# Side-chain swaps in a nanobody against a BolA-like protein

Target, a eukaryotic BolA-like protein or one domain of it: MHAALAARLDAVHVKVTDVSGGCGSMFDIEVASEQFEGQSRVKQHRMVNEILKEEIKSMHGLTIRTMTPTQFANKA

Starting binder, a 124-residue nanobody (VHH): QVQLQESGGGLVQAGESLRLSCAASGGTSSIRLMGWFRQAPGKEREFVASIVVRSGRTYAMDFVKGRFTISRDNSKNTLYLQMNSLKPEDTAVYYCAAVSLSRDYEYGESKDYWGQGTQVTVSS

A model of the two together, with the target as the first chain:
């Protein structure tokens, strides 16, 4: 998941957290990419879902946060 | 481990210019985003400007827009901040920062790296 998001979104930040206590069934995903510039939140999340569509089939829970590089930098 | 070292700070008068440099070493191929932050005495550290390493696209806060220019020399792994028309309000310690992607296989988080800072003092 991490490598796919980093490569296909040309991401500047990726965080993939297993929030299911190590069971690999529930994830929290944070990603920053300039490909999100000018895109609605819905479209940004759809881009992530399309990249991970095979992995999502085995998940019971998924939370996605998308941001632009500027939004990520300001959060620091 | 990425290491960042700033240089180019000093004392200048209002209206003058300075150019800050930040040399990056160690694991630099993993750096995706670099930027400058500043911290004035008694204030919180604030974002100034950033550059996306691969695209070269830059972002700067409105309070420095038109006066400061961020740039990067890919061949030297060096980040620059050209600061023109300096004001006393720009007095701060300036920090270089870099974001690298984790090398963890399935799970990972980007890592933030910081320089030690360089003092910029602008007298009126």
């Amino acid at each position: 998941m991490h490598a796919a998001l980093a490569a296909r979104l040309d991401a500047v930040h990726v965080k993939v957290t297993d929030v299911s206590g190590g069971c690999g069934s529930m994830f929290d995903i944070e990603v920053a990419s300039e490909q999100f510039e000018g895109q609605s939140r819905v479209k940004q999340h759809r881009m992530v879902n399309e990249i991970l569509k095979e992995e999502i089939k085995s998940m019971h829970g998924l939370t996605i946060r998308t941001m632009t590089p500027t939004q990520f930098a300001n959060k620091a | 481990q990425v290491q960042l070292q700033e240089s180019g700070g000093g004392l200048v008068q209002a209206g003058e210019s300075l150019r800050l440099s930040c040399a990056a070493s160690g694991g630099t191929s993993s750096i995706r985003l670099m930027g400058w932050f500043r911290q004035a005495p008694g204030k919180e550290r604030e974002f100034v400007a950033s550059i996306v390493v691969r695209s070269g696209r830059t972002y700067a806060m409105d309070f420095v827009k038109g006066r400061f220019t961020i740039s990067r020399d890919n061949s030297k792994n060096t980040l620059y901040l050209q600061m023109n028309s300096l004001k006393p309000e720009d007095t701060a310690v300036y920090y270089c920062a870099a974001v690298s992607l984790s090398r963890d296989y399935e799970y990972g988080e980007s890592k933030d790296y910081w320089g030690q800072g360089t003092q910029v003092t602008v007298s009126s």

Residues are numbered sequentially along each chain, without an antibody numbering scheme. All structures and outcomes here were computed, and no affinity was measured.

The site combined an exposed strand, target V12 to V16, with nearby helices and loops. The binder's CDR3 paired with the backbone of target V14 and V16, while L33 in CDR1 lay against target V12 and F72. CDR2 met the target's acidic D10, E34 and E37, and framework F37 and F47 covered its C-terminal end. Each variant was made from, and compared with, the best design so far, called the baseline.

## 1. K111→S

This CDR3 swap was predicted to be deleterious and was discarded. K111 had no persistent target contact, yet the serine variant could not be placed reliably on the target. The contacts left this unexplained.

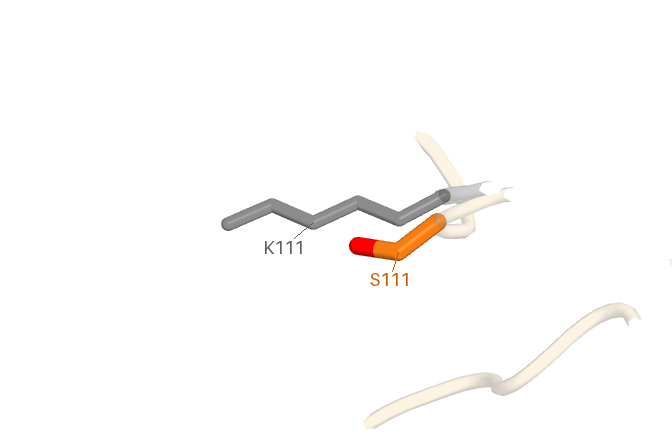
K111→S, with no target residue near enough to draw; close-ups show old side chains in gray, new ones in orange and target residues in blue. Dashes in these pictures mark polar contacts in a single prediction; the text goes by what most predictions agree on, which may be fewer bonds.

## 2. L101→I

Isoleucine at this CDR3 position was predicted to be beneficial and entered the baseline. Leucine had rested on target A6, V12 and V14. Isoleucine kept A6 and V12 and exchanged V14 for A11 and H13, while binder R57 gained contact with target E34. Branching closer to the backbone may have suited this largely nonpolar patch between helix and strand.

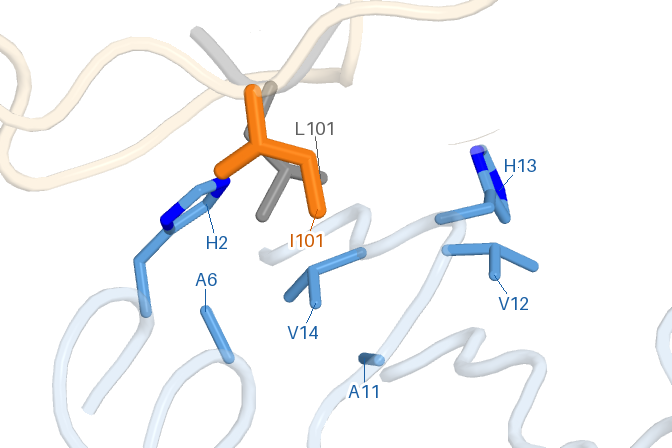
L101→I with target H2, A6 and A11 to V14.

## 3. E109→A

The swap was predicted to be strongly deleterious, so glutamate stayed. In CDR3, E109 had lain against target H13 and K15 and formed a salt bridge with K15, despite the like charge of target E30 nearby. Alanine offered neither reach nor charge, which probably explained why no dependable binding mode emerged.

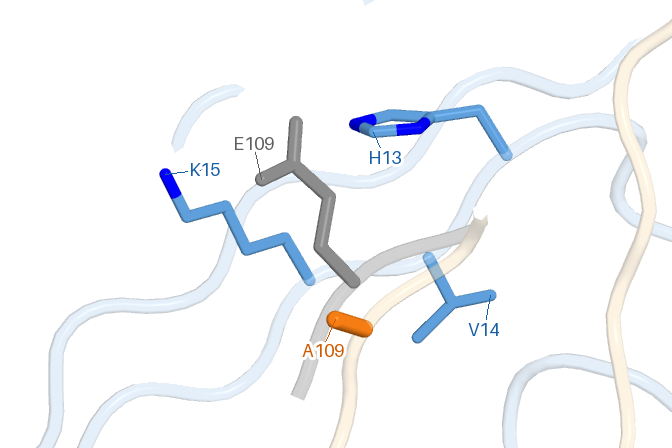
E109→A with target H13, V14 and K15.

## 4. S55→A

This small CDR2 change was predicted to be strongly deleterious and was dropped. Serine had hydrogen-bonded to target E34, and the alanine variant had no well-defined placement. Since the two residues differ only by a hydroxyl, that bond to the carboxylate was probably important.

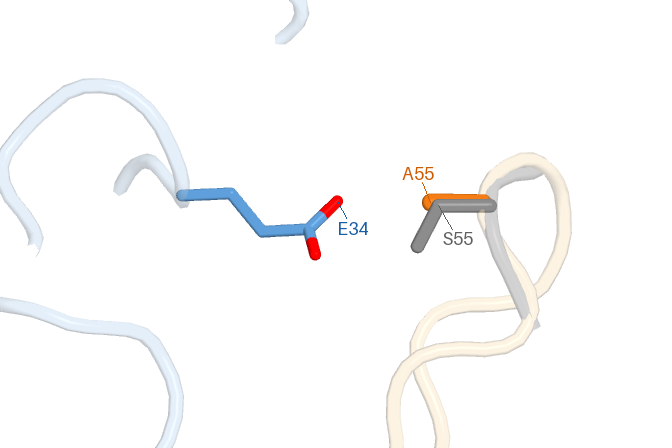
S55→A, overlaid on the earlier design's pose, with target E34.

## 5. Y105→I

This CDR3 swap was predicted to be beneficial and was carried forward. Like tyrosine, isoleucine packed against target H2, but its backbone also hydrogen-bonded to that of target A3. Binder E106 gained a backbone bond with H2, although I101 lost contact with target A6. The smaller side chain may have let the loop settle against the start of the target's first helix.

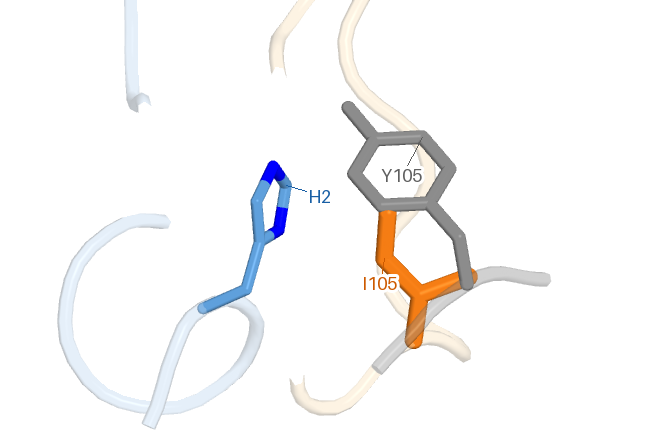
Y105→I with target H2.

## 6. D112→Y

Tyrosine at this CDR3 position was predicted to be deleterious and was not kept. Aspartate had only grazed target F72, whereas tyrosine packed against it, and binder I101 regained target A6. These added contacts did not account for the result, a reminder that more packing need not improve a design.

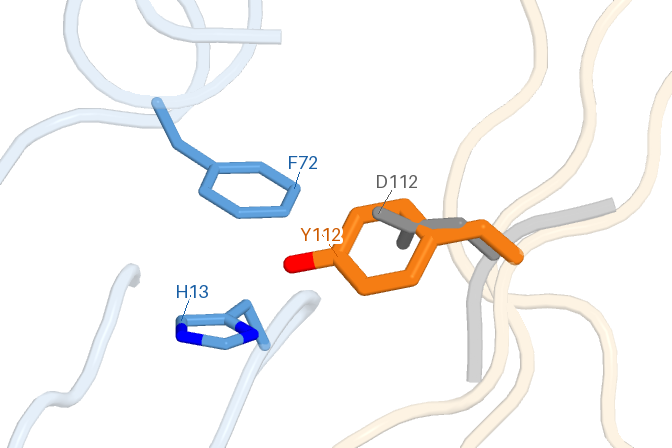
D112→Y with target H13 and F72.

## 7. R103→I

The swap was predicted to be neutral, leaving the baseline unchanged. This CDR3 arginine had brushed target A3 and A7, and isoleucine brushed only A3. Elsewhere, binder R32 gained a hydrogen bond to the backbone of target A6. Neither side chain engaged the helix closely, and the positive charge appeared dispensable.

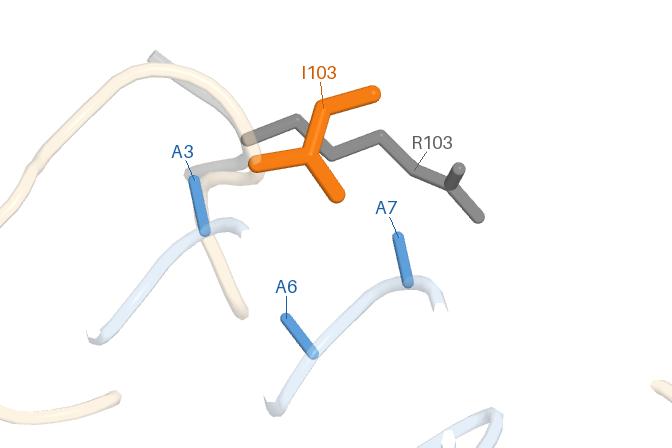
R103→I with target A3, A6 and A7.

## 8. E109→G

Glycine was predicted to be strongly deleterious and was rejected. In this baseline glutamate had packed against target K15, whereas glycine only skimmed target H2, V14 and K15. Binder R57 also lost target E34, and I105 lost its backbone bond to target A3. Together with the alanine variant, this suggested that the position needed a side chain long enough to lie along K15.

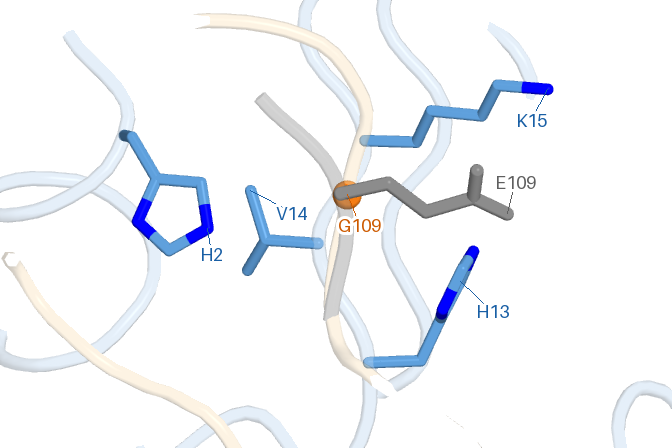
E109→G with target H2, H13, V14 and K15.

## 9. E106→S

This CDR3 swap was predicted to be deleterious, and E106 remained. Both residues made the same backbone hydrogen bond with target H2, so the contacts gave no reason for the decline. Glutamate may have contributed through loop shape or longer-range electrostatics.

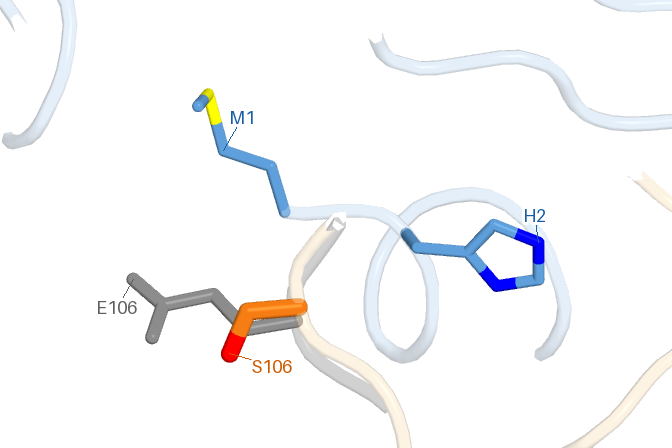
E106→S with target M1 and H2.

## 10. I101→Y

The aromatic replacement was predicted to be strongly deleterious and was set aside. Isoleucine had fitted against target A11, V12 and H13, but with tyrosine the binder's position became uncertain. A patch that accepted leucine and favored isoleucine probably had too little room for a phenol ring.

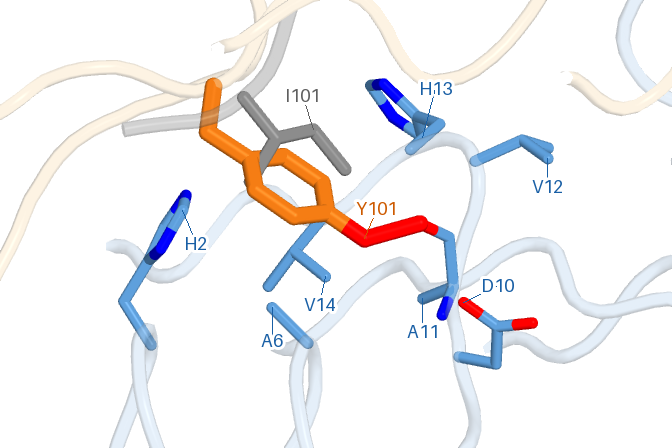
I101→Y with target H2, A6 and D10 to V14.

## 11. L33→V/R54→T

The pair was predicted to be strongly deleterious, and neither swap was kept. L33 in CDR1 had bridged target V12 and F72, while R54 in CDR2 had packed against target D10 and formed a salt bridge with it. The variant gave no credible complex. Shorter nonpolar reach, lost charge or both could have been responsible, since neither swap was tried alone.

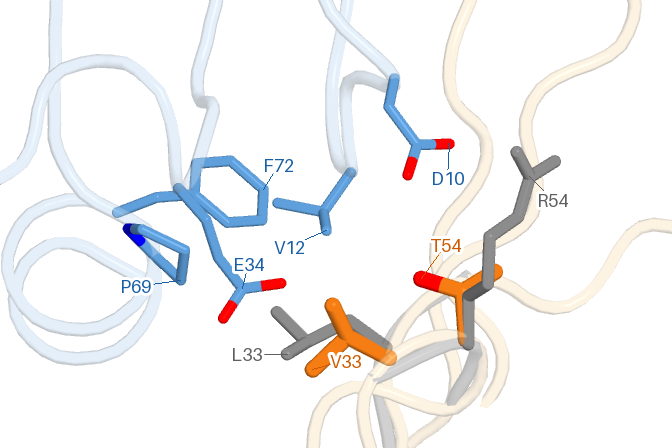
L33→V/R54→T, overlaid on the earlier design's pose, with target D10, V12, E34, P69 and F72.

## 12. G108→S

Adding a side chain at this CDR3 position was predicted to be strongly deleterious, so glycine stayed. Its backbone had hydrogen-bonded to that of target V16, and the serine variant could not be docked with certainty. The strand pairing may have required glycine's minimal size or the backbone angles it permits.

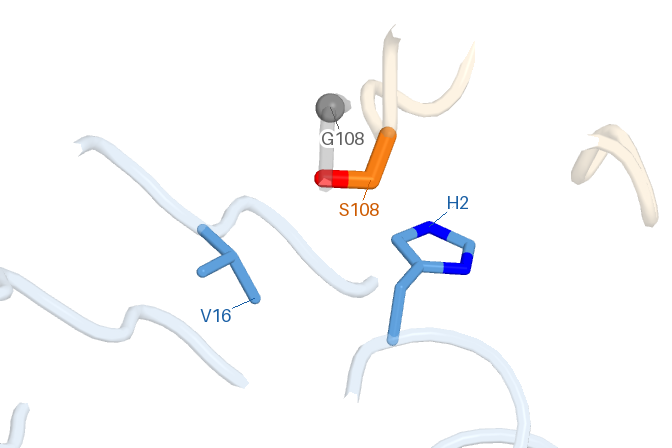
G108→S with target H2 and V16.

## 13. Y59→A

This CDR2 truncation was predicted to be beneficial and joined the baseline. Tyrosine had hydrogen-bonded to target E37 and packed against target T70, and alanine retained only the T70 contact. The contacts alone did not explain the gain, although the ring's bulk may have cost more than its hydrogen bond returned.

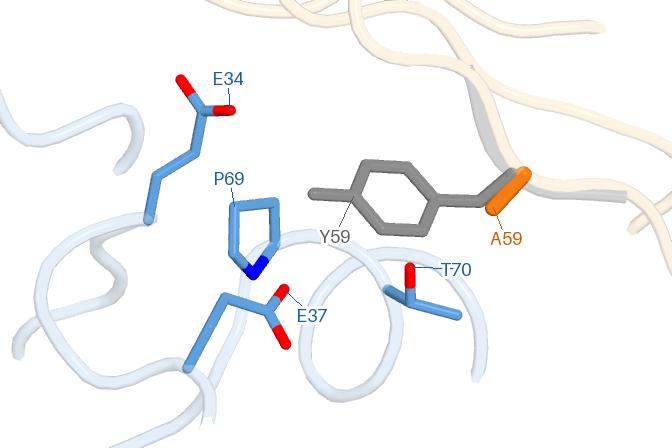
Y59→A with target E34, E37, P69 and T70.

## 14. S110→R

Arginine was predicted to be strongly deleterious and was discarded. This CDR3 serine had hydrogen-bonded to target H13 and paired with the backbone of target V14. No reliable arrangement was found for the variant, plausibly because a long, charged side chain crowded the closely paired strands.

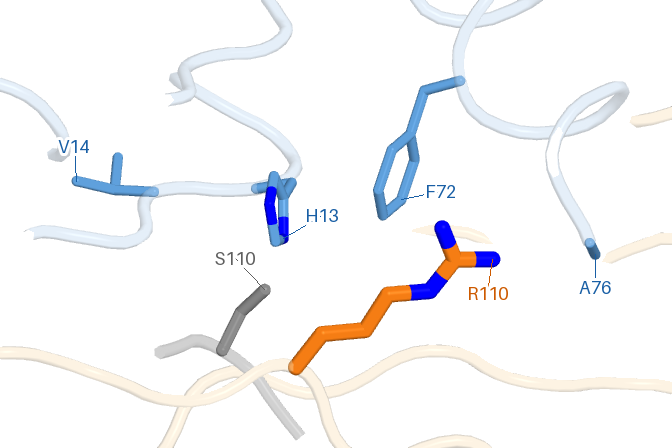
S110→R with target H13, V14, F72 and A76.

## 15. R103→H

Histidine was predicted to be neutral, and the baseline kept arginine. Both made only glancing contact with target A3, while binder I101 lost target A11 in the variant. As with isoleucine, exchanging one loosely engaged side chain for another seemed to matter little.

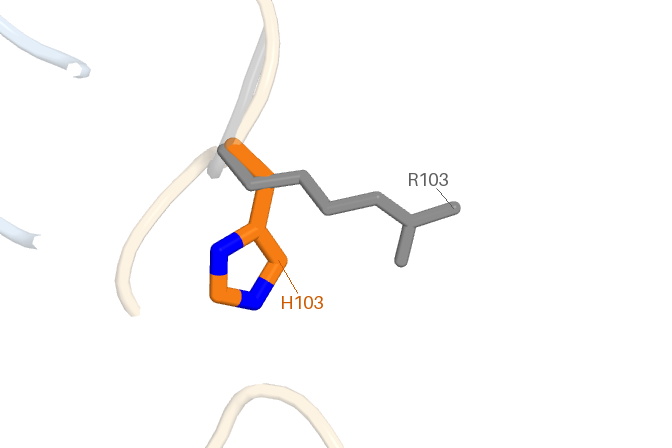
R103→H, with no target residue near enough to draw.

## 16. V99→F/R103→L

These CDR3 swaps together were predicted to be beneficial, and both were retained. Valine had contacted target F72, and phenylalanine extended that contact to target A76. Where arginine had skimmed target A3, leucine packed on target A6 and A7. Binder F37 gained target A73 and the G108 backbone gained a hydrogen bond to target H2, while S110 lost its bond to target H13. Fuller coverage of nonpolar surface was a plausible cause, but neither swap could be credited separately.

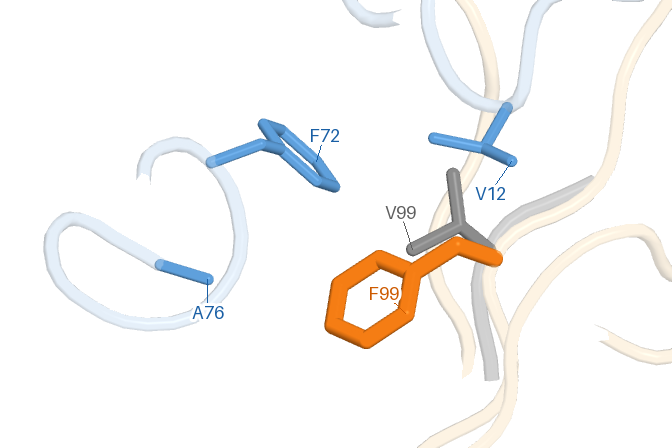
V99→F with target V12, F72 and A76.

## The resulting design

The best design carried Y59→A/V99→F/L101→I/R103→L/Y105→I. It was predicted to be a large improvement on the start, and its interface was modelled with confidence.

Final sequence: QVQLQESGGGLVQAGESLRLSCAASGGTSSIRLMGWFRQAPGKEREFVASIVVRSGRTAAMDFVKGRFTISRDNSKNTLYLQMNSLKPEDTAVYYCAAFSISLDIEYGESKDYWGQGTQVTVSS

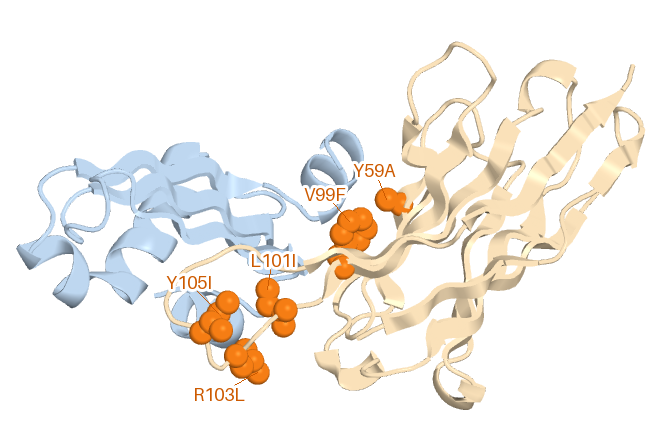
The whole final complex, with the target in pale blue, the binder in pale orange and side chains that differ from the start as orange spheres.

## What this target wants from a binder

The predictions favored a CDR3 paired closely with target V14 and V16, using glycine at binder position 108, a long acidic glutamate at 109 beside target K15, and a small serine at 110. Isoleucine was preferred at 101, between helix and strand, and at 105, against target H2. Phenylalanine at 99 and leucine at 103 were favored as a pair, covering target F72 and A76 and the helical A6 and A7.

Outside CDR3, the models favored a hydroxyl at binder 55 for target E34 and a small residue at 59 beside target T70. They also supported keeping binder L33 and R54 together, the first on nonpolar target V12 and F72, the second opposite target D10.

The changes to avoid were bulk at binder 101, 110 or 112, a side chain at 108, shortening of 109 and loss of the hydroxyl at 55. Serine was also disfavored in place of binder E106 or K111, although neither original side chain had an evident partner on the target.